The target is a glycosyltransferase 2-like domain-containing protein from Bacillaceae, possibly just one domain of it. The site centers on an exposed β-strand, flanked by a helix, loops and the start of the target chain. All structures and binding outcomes here are computed predictions, not laboratory measurements.

Target sequence: MVKISLCMIVKNEEEVLRQCLDSVKGICDEIIIVDTGSTDKTKELAGEYTKKVIDFEWIDDFSAARNFAFQQATSPYILWLDADDILQEENQKNSKS

Starting minibinder, 63 residues: GRILLMPKDDWKDADDFYSEISMEYDKDGNKILRAFIFDKKDDSLIQKYVFIFKNGEMTPIEQ

A model of the two together, with the target as the first chain:
């Protein structure tokens, strides 16, 4: 059985976060959002998808924030996305209209 | 943006790799997740995952 934890670091991504999370929520068993200091509605939006919205004070070290997010993950596989990414659907050979 | 899918235990080396990930549907409507992992140094393919999401469960399939 494949289980996947989504790990993301976000700050002030209210305009893109919903479409990003909608693209992957059907394949992830766990969603972990590390917020490094949002002042917009980013955390509220993230809370619609997961209870694991965790504050991490930015200390100018991306690796520290990333490692913190990985420590929260409980699945065998980790999927990493940036908030402005969308997992693309491809339908090249088997399209049904 | 950067997308990467790897086993949790392999993530200490994640900065050496990048991936191409896509989803598609087969003729029966099952979601297929494909992930190709490449070495940044020479763009060689080092790992391929193909997973099918069916009946609420994701399982590996052979290519």
């Amino acid at each position: 059985m494949v289980k996947i934890s989504l790990c993301m670091i976000v700050k002030n991504e209210e305009e893109v976060l919903r479409q990003c999370l909608d693209s992957v929520k059907g394949i992830c068993d766990e969603i972990i959002i590390v917020d490094t200091g949002s002042t917009d509605k980013t955390k509220e939006l993230a809370g619609e998808y997961t209870k694991k919205v965790i504050d991490f004070e930015w200390i100018d070290d991306f690796s520290a924030a990333r490692n913190f997010a990985f420590q929260q993950a409980t699945s065998p596989y980790i999927l990493w996305l940036d908030a402005d990414d969308i997992l693309q659907e491809e339908n090249q050979k088997n399209s049904k209209s | 943006g950067r997308i990467l899918l790897m086993p949790k235990d392999d993530w200490k080396d994640a900065d050496d790799f990048y991936s191409e990930i896509s989803m598609e549907y087969d003729k029966d409507g099952n979601k297929i997740l494909r992930a190709f992992i490449f070495d940044k140094k020479d763009d060689s393919l080092i790992q391929k995952y193909v997973f099918i999401f069916k009946n609420g469960e994701m399982t590996p399939i052979e290519q």

The binder's first strand pairs with the target's, with L4 and M6 making backbone hydrogen bonds to target W80 and I78. Binder M23 pairs with the target loop at Q88 and E90, and binder M58 with target V2. Each mutant is made from the best design so far, the incumbent, and compared with it.

## Mutant 1: M6A and P60Y

With M6A and P60Y, the binder is expected to bind less tightly. A6 keeps the backbone bond to target I78, but Y60 finds no stable partner, and nearby M58 loses its backbone bond to target V2 and its contact with target I27. Proline may have helped position that strand. Both swaps are dropped.

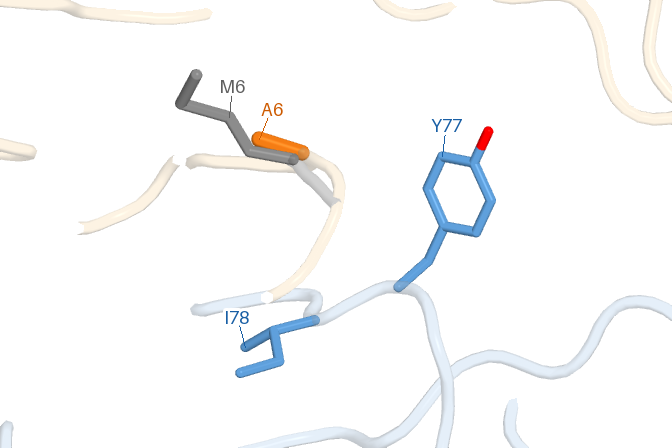
M6A beside target Y77 and I78, with the old side chain gray, the new one orange and target residues blue. These views use one predicted model apiece and draw its polar contacts as dashes; the text counts only contacts that most of the models share.

## Mutant 2: G1S and I3P

As for G1S and I3P, the prediction is tighter binding. Glycine only grazes target D82, whereas S1 hydrogen-bonds to it through both backbone and side chain. P3 keeps isoleucine's contacts with target L81 and D85 and may stiffen the binder's tip. This mutant becomes the incumbent.

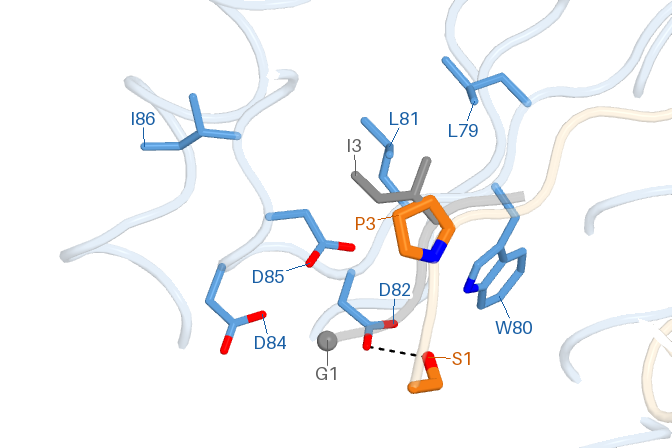
G1S and I3P near target L81, D82 and D85.

## Mutant 3: M23L and M58L

M23L and M58L modify the binder, and its predicted affinity holds steady. L58 reproduces methionine's hydrophobic contacts with target V2, I4 and I27. L23 gives up contact with target I27 and L87, and its backbone pairing shifts to target E89, apparently at little cost. The incumbent stays.

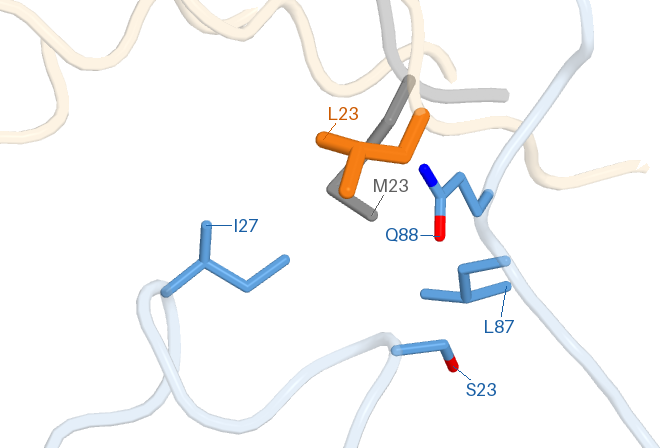
M23L near target I27, L87 and Q88.

## Mutant 4: E24T and Y25H

With E24T and Y25H, the binder is expected to bind about as tightly. T24 rests against target E90, while H25 preserves tyrosine's contacts with target E89 and adds a backbone bond to target Q92. Binder M23 loses its bond to target Q88, perhaps offsetting those gains. Neither swap is kept.

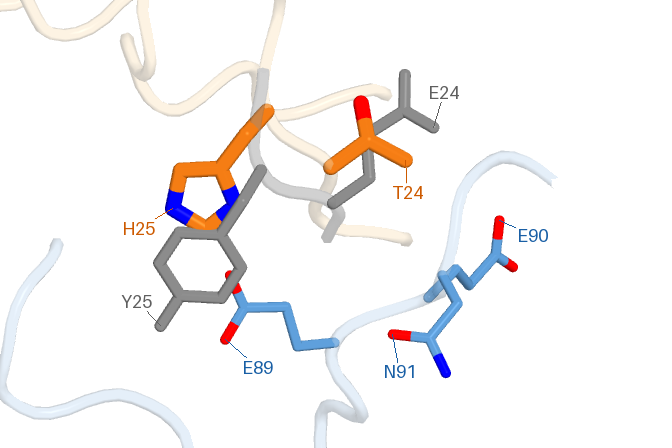
E24T and Y25H beside target E89, E90 and N91.

## Mutant 5: P3Y and L4Q

For P3Y and L4Q, predicted binding is far looser. Y3 still touches target L81 and D85, and Q4 still pairs with target W80, so the contacts don't explain the drop. Losing proline's rigidity or putting a polar amide beside tryptophan could each contribute. The incumbent stands.

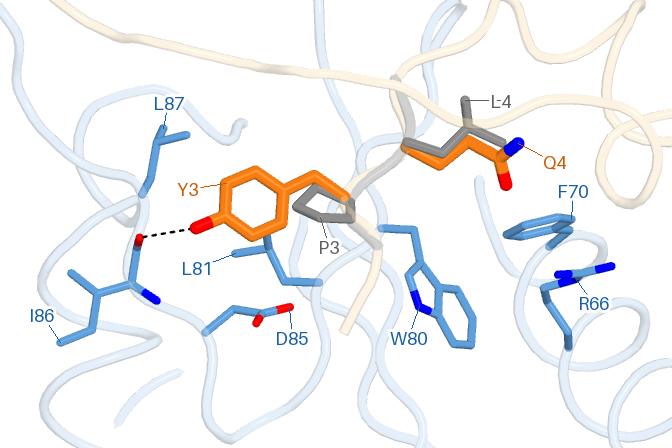
P3Y and L4Q near target W80, L81 and D85.

## Mutant 6: W11E and M23L

W11E and M23L go in together, and modelled affinity rises. The bulky W11 lies against target F70, I78 and W80; E11 touches only F70. Binder A14 now meets that ring too, and K8 bonds to the backbone of target F70, suggesting that the binder loop resettles. L23 keeps contact with target L87. Both swaps carry forward.

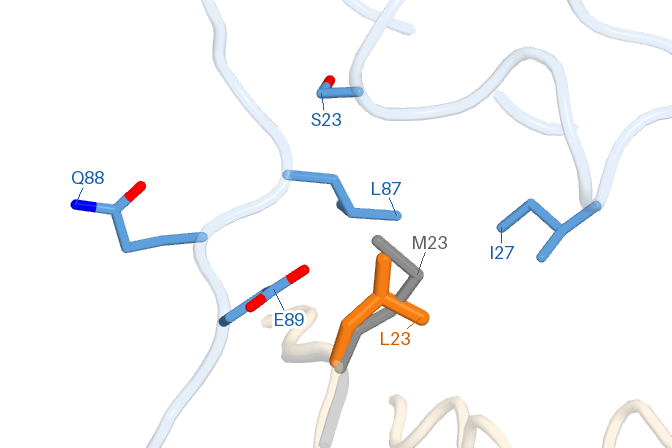
M23L among target I27, L87, Q88 and E89.

## Mutant 7: P3E and K8L

With P3E and K8L, the binder is expected to bind less tightly. E3 brings a negative charge close to target D85, and S1 loses its bonds to target D82. L8 still lies against target A73 and I78, but lacks lysine's amine for bonding to the target backbone at F70 and A73. The pair is discarded.

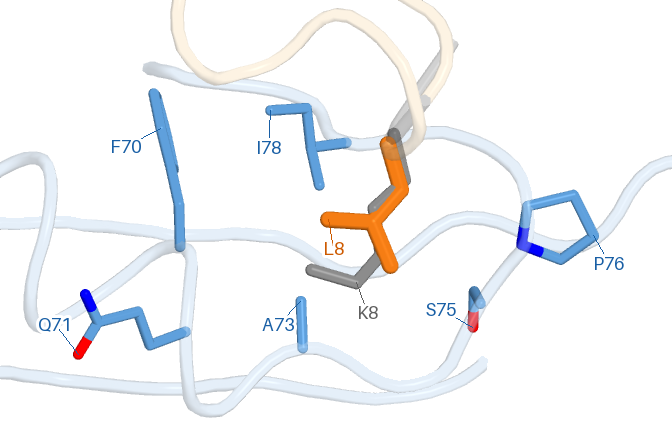
K8L near target F70, A73, P76 and I78.

## Mutant 8: L4M and F53V

In the case of L4M and F53V, computed binding resembles the incumbent's. M4 stays hydrophobic and keeps the backbone bond to target W80. Binder F53 only brushes target G26 and I27, so shrinking it probably sacrifices little. Neither swap is adopted.

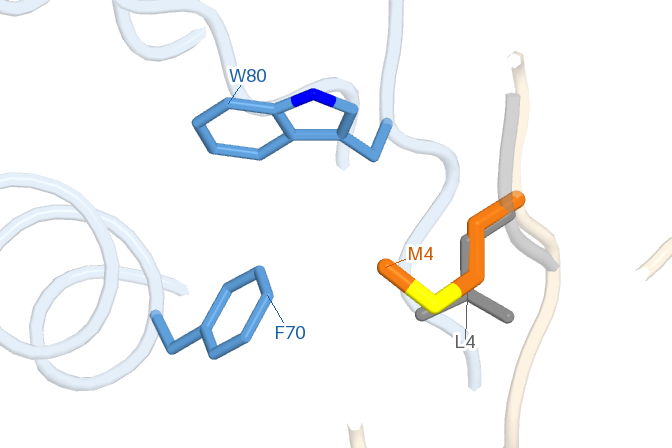
L4M beside target F70 and W80.

## Mutant 9: L4E and K8Y

The binder takes L4E and K8Y, and its predicted affinity falls sharply. No reliable bound arrangement emerges, so there are no new contacts to read. A charge beside target W80 may be costly, as may replacing the lysine that bonds to target F70 and A73 with a bulky ring. The incumbent remains.

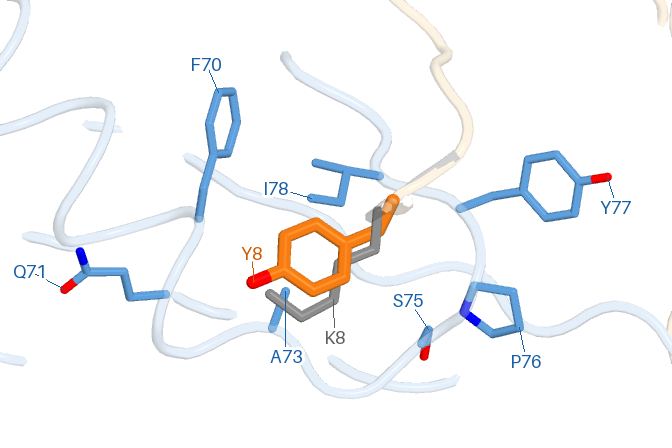
K8Y with target F70, A73, P76 and I78.

## Mutant 10: L5I and E11M

With L5I and E11M, the binder is expected to bind about as tightly. I5 adds target I4 to its contact with target L79, and M11 reaches target I78 as well as F70. However, K8 loses its bond to target F70, and binder L33 leaves target I27. The changes may cancel, and the incumbent stays.

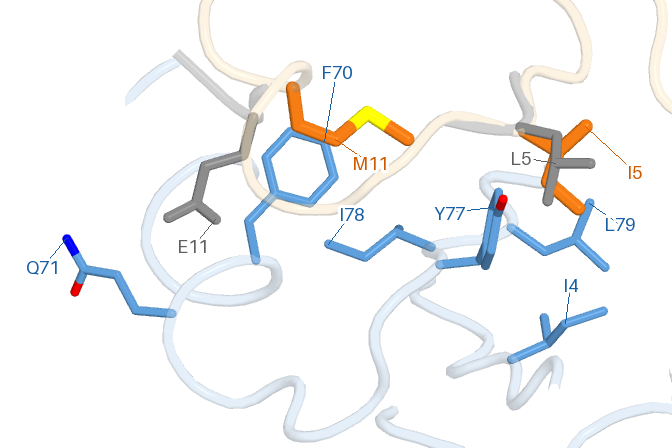
L5I and E11M near target I4, F70, I78 and L79.

## Mutant 11: L4F and F53S

As for L4F and F53S, predicted binding is essentially unchanged. F4 lays its ring against target F70 and W80 while preserving the strand pairing, and S53 merely skims target G26. Position 4 seems to accept a larger hydrophobic group, but neither swap carries forward.

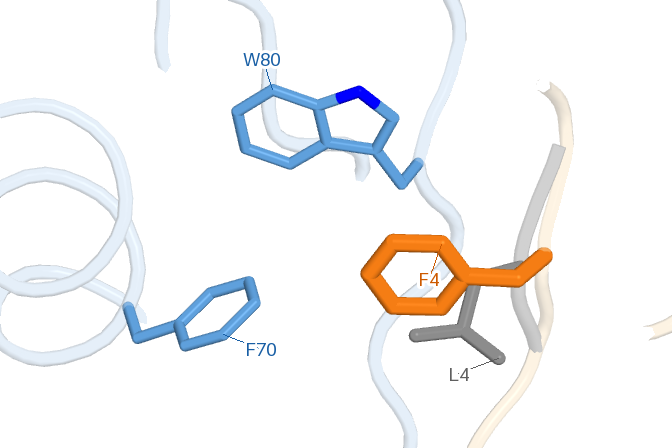
L4F beside target F70 and W80.

## Mutant 12: S1G and P3I

S1G and P3I restore the original tip, and modelled affinity falls. G1 loses serine's hydrogen bonds to target D82. I3 and R2 regain contact with target D85, apparently without compensating. This reversal of mutant 2 supports keeping serine and proline, though it doesn't separate their contributions.

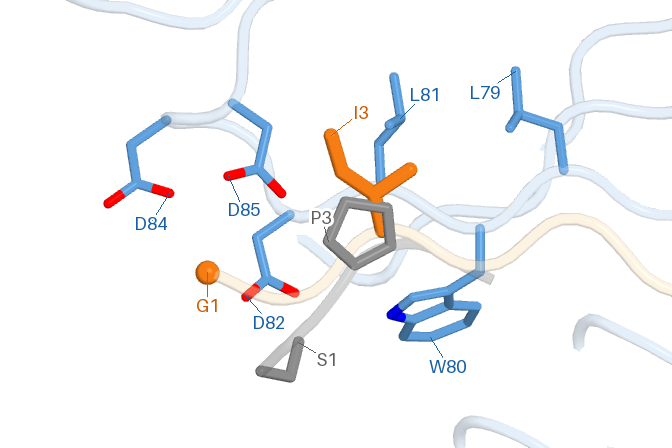
S1G and P3I near target L81, D82 and D85.

## Mutant 13: I21L and Y25R

With I21L and Y25R, the binder is expected to bind more tightly. R25 lies along target E89 as tyrosine does, and its positive charge adds a salt bridge. L21 makes less contact with target L87 than isoleucine. The charge pair is a plausible explanation, although neither swap is tested alone. Both join the incumbent.

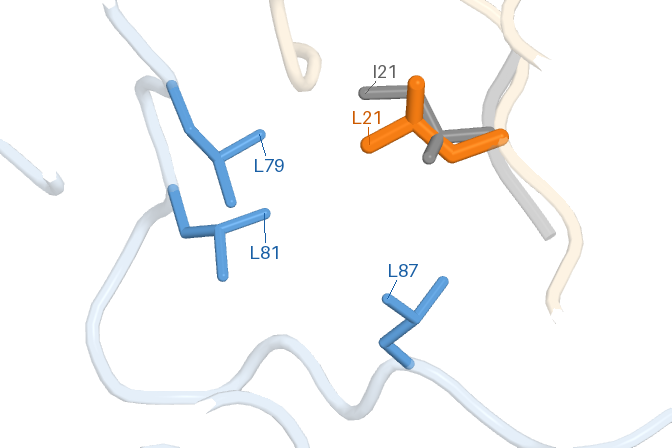
I21L near target L79, L81 and L87.

## Mutant 14: E11D and L33H

For E11D and L33H, predicted binding is much looser, and the binder cannot be placed with confidence. In the incumbent, E11 touches target F70 and L33 touches target I27. Aspartate may be too short for the first contact, or histidine too polar for the second. Both are dropped.

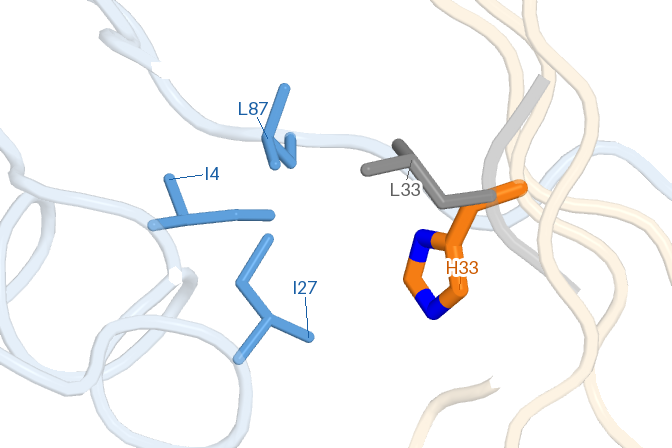
L33H with target I4, I27 and L87.

## Mutant 15: L4A and P60M

L4A and P60M alter the binder, and its computed affinity falls. M60 reaches target Y77, and A4 retains the backbone bond to target W80. Yet binder L5 loses contact with target I4 and L79, hinting that the first strand sits less snugly. The incumbent stands.

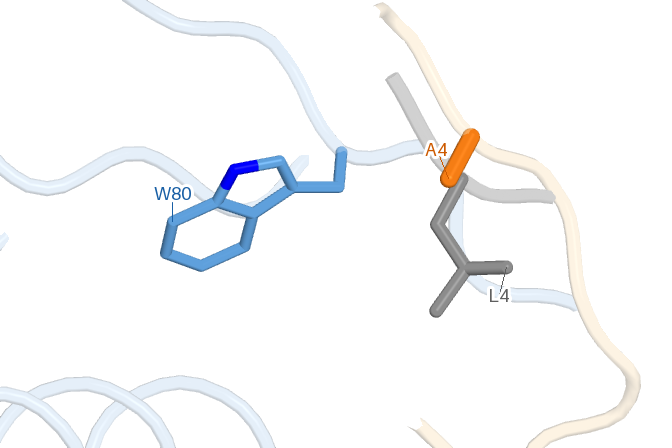
L4A beside target W80.

## Mutant 16: S1M and L4N

With S1M and L4N, the binder is expected to bind far less tightly. Methionine leans on target W80 but forfeits serine's side-chain hydrogen bonds to target W80 and D82. N4 keeps the backbone pairing, though its polar side chain may suit this aromatic neighborhood poorly. Neither swap is kept.

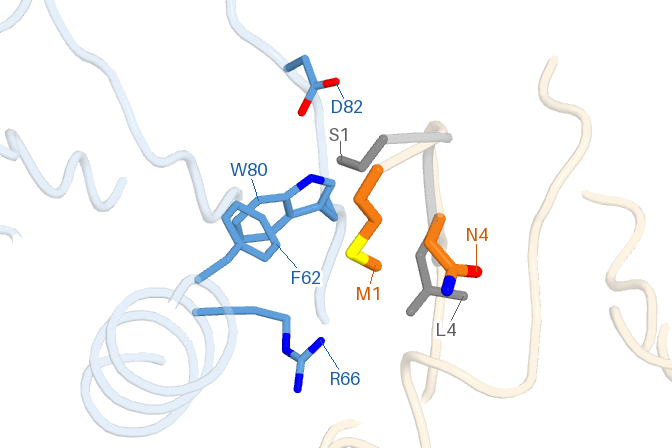
S1M and L4N near target F62, R66, W80 and D82.

## Mutant 17: F51N and E57F

As for F51N and E57F, the prediction is looser binding. The F51 ring sits against target V2 and Y77, whereas the small, polar N51 hardly reaches V2. F57 fails to maintain glutamate's contact with target M1. Either loss could weaken this flank, and the incumbent stays.

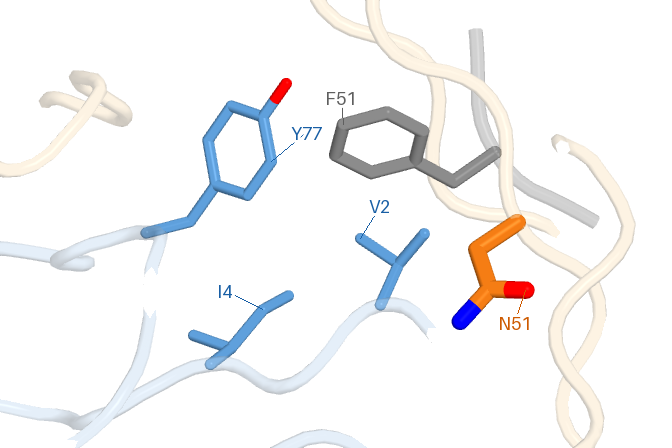
F51N near target V2, I4 and Y77.

## Mutant 18: E24T and F53L

The binder takes E24T and F53L, and its predicted affinity rises. T24 settles against target E90, removing a negative charge near an acidic loop. L53 gives up phenylalanine's contact with target I27, and binder K40 approaches the like-charged target R66. Since E24T brings no net gain in mutant 4, the contacts explain this only partly. Both swaps carry forward.

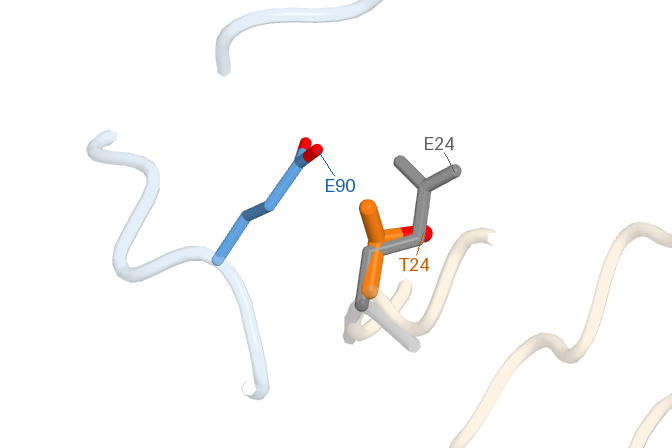
E24T beside target E90.

## Mutant 19: M58L and P60E

With M58L and P60E, the binder is expected to bind about as tightly. L58 keeps the backbone bond to target V2 and the contact with target I4, but its side chain leaves target V2 and I27. E60 adds a hydrogen bond to target Y77, perhaps balancing the loss. The incumbent remains.

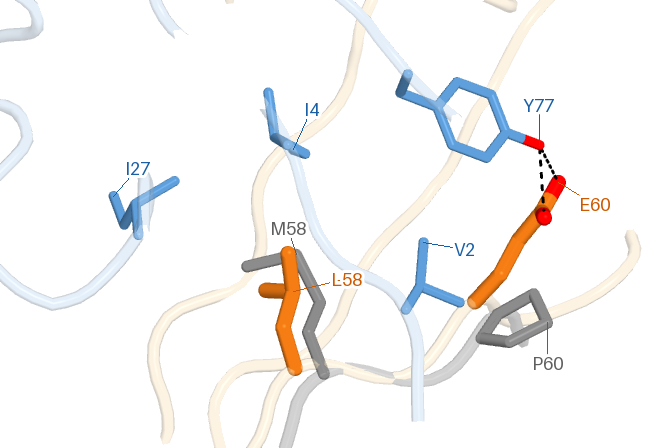
M58L and P60E near target V2, I4, I27 and Y77.

## What this target wants

The best design is mutant 18, predicted to bind far better than the start, with a confidently modelled interface. It carries G1S, I3P, W11E, I21L, M23L, E24T, Y25R and F53L.

Final sequence: SRPLLMPKDDEKDADDFYSELSLTRDKDGNKILRAFIFDKKDDSLIQKYVFILKNGEMTPIEQ

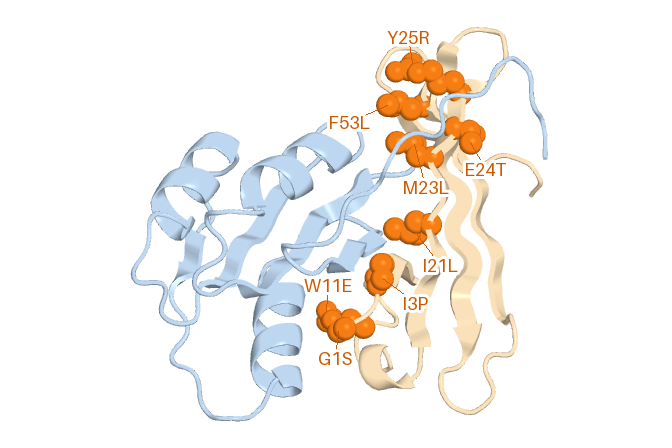
The final complex, with the target pale blue, the binder pale orange and side chains that differ from the start as orange spheres.

The predictions favor a binder built on backbone pairing: positions 4, 6 and 8 with target W80, I78 and P76, position 23 with the target loop around E90, and position 58 with target V2. Hydrophobic side chains fill in around it, with L5 on target I4 and L79, L33 on target I27, and F51 on target V2 and Y77. Leucine, methionine or phenylalanine appears to suit position 4, and methionine or leucine position 58. Position 53 is permissive, and position 11 needs no aromatic ring.

At the edges, they favor serine at 1 bonding to target D82, together with proline at 3, and lysine at 8 reaching the backbone of the target helix. Threonine at 24 and arginine at 25 complement the acidic target E90 and E89.

Because the swaps come in pairs, the warnings are inferences. The predictions argue against a polar or very small side chain at 4, an acid at 3 beside target D85, replacing the lysine at 8, and polar substitutes for the hydrophobic residues at 33 and 51.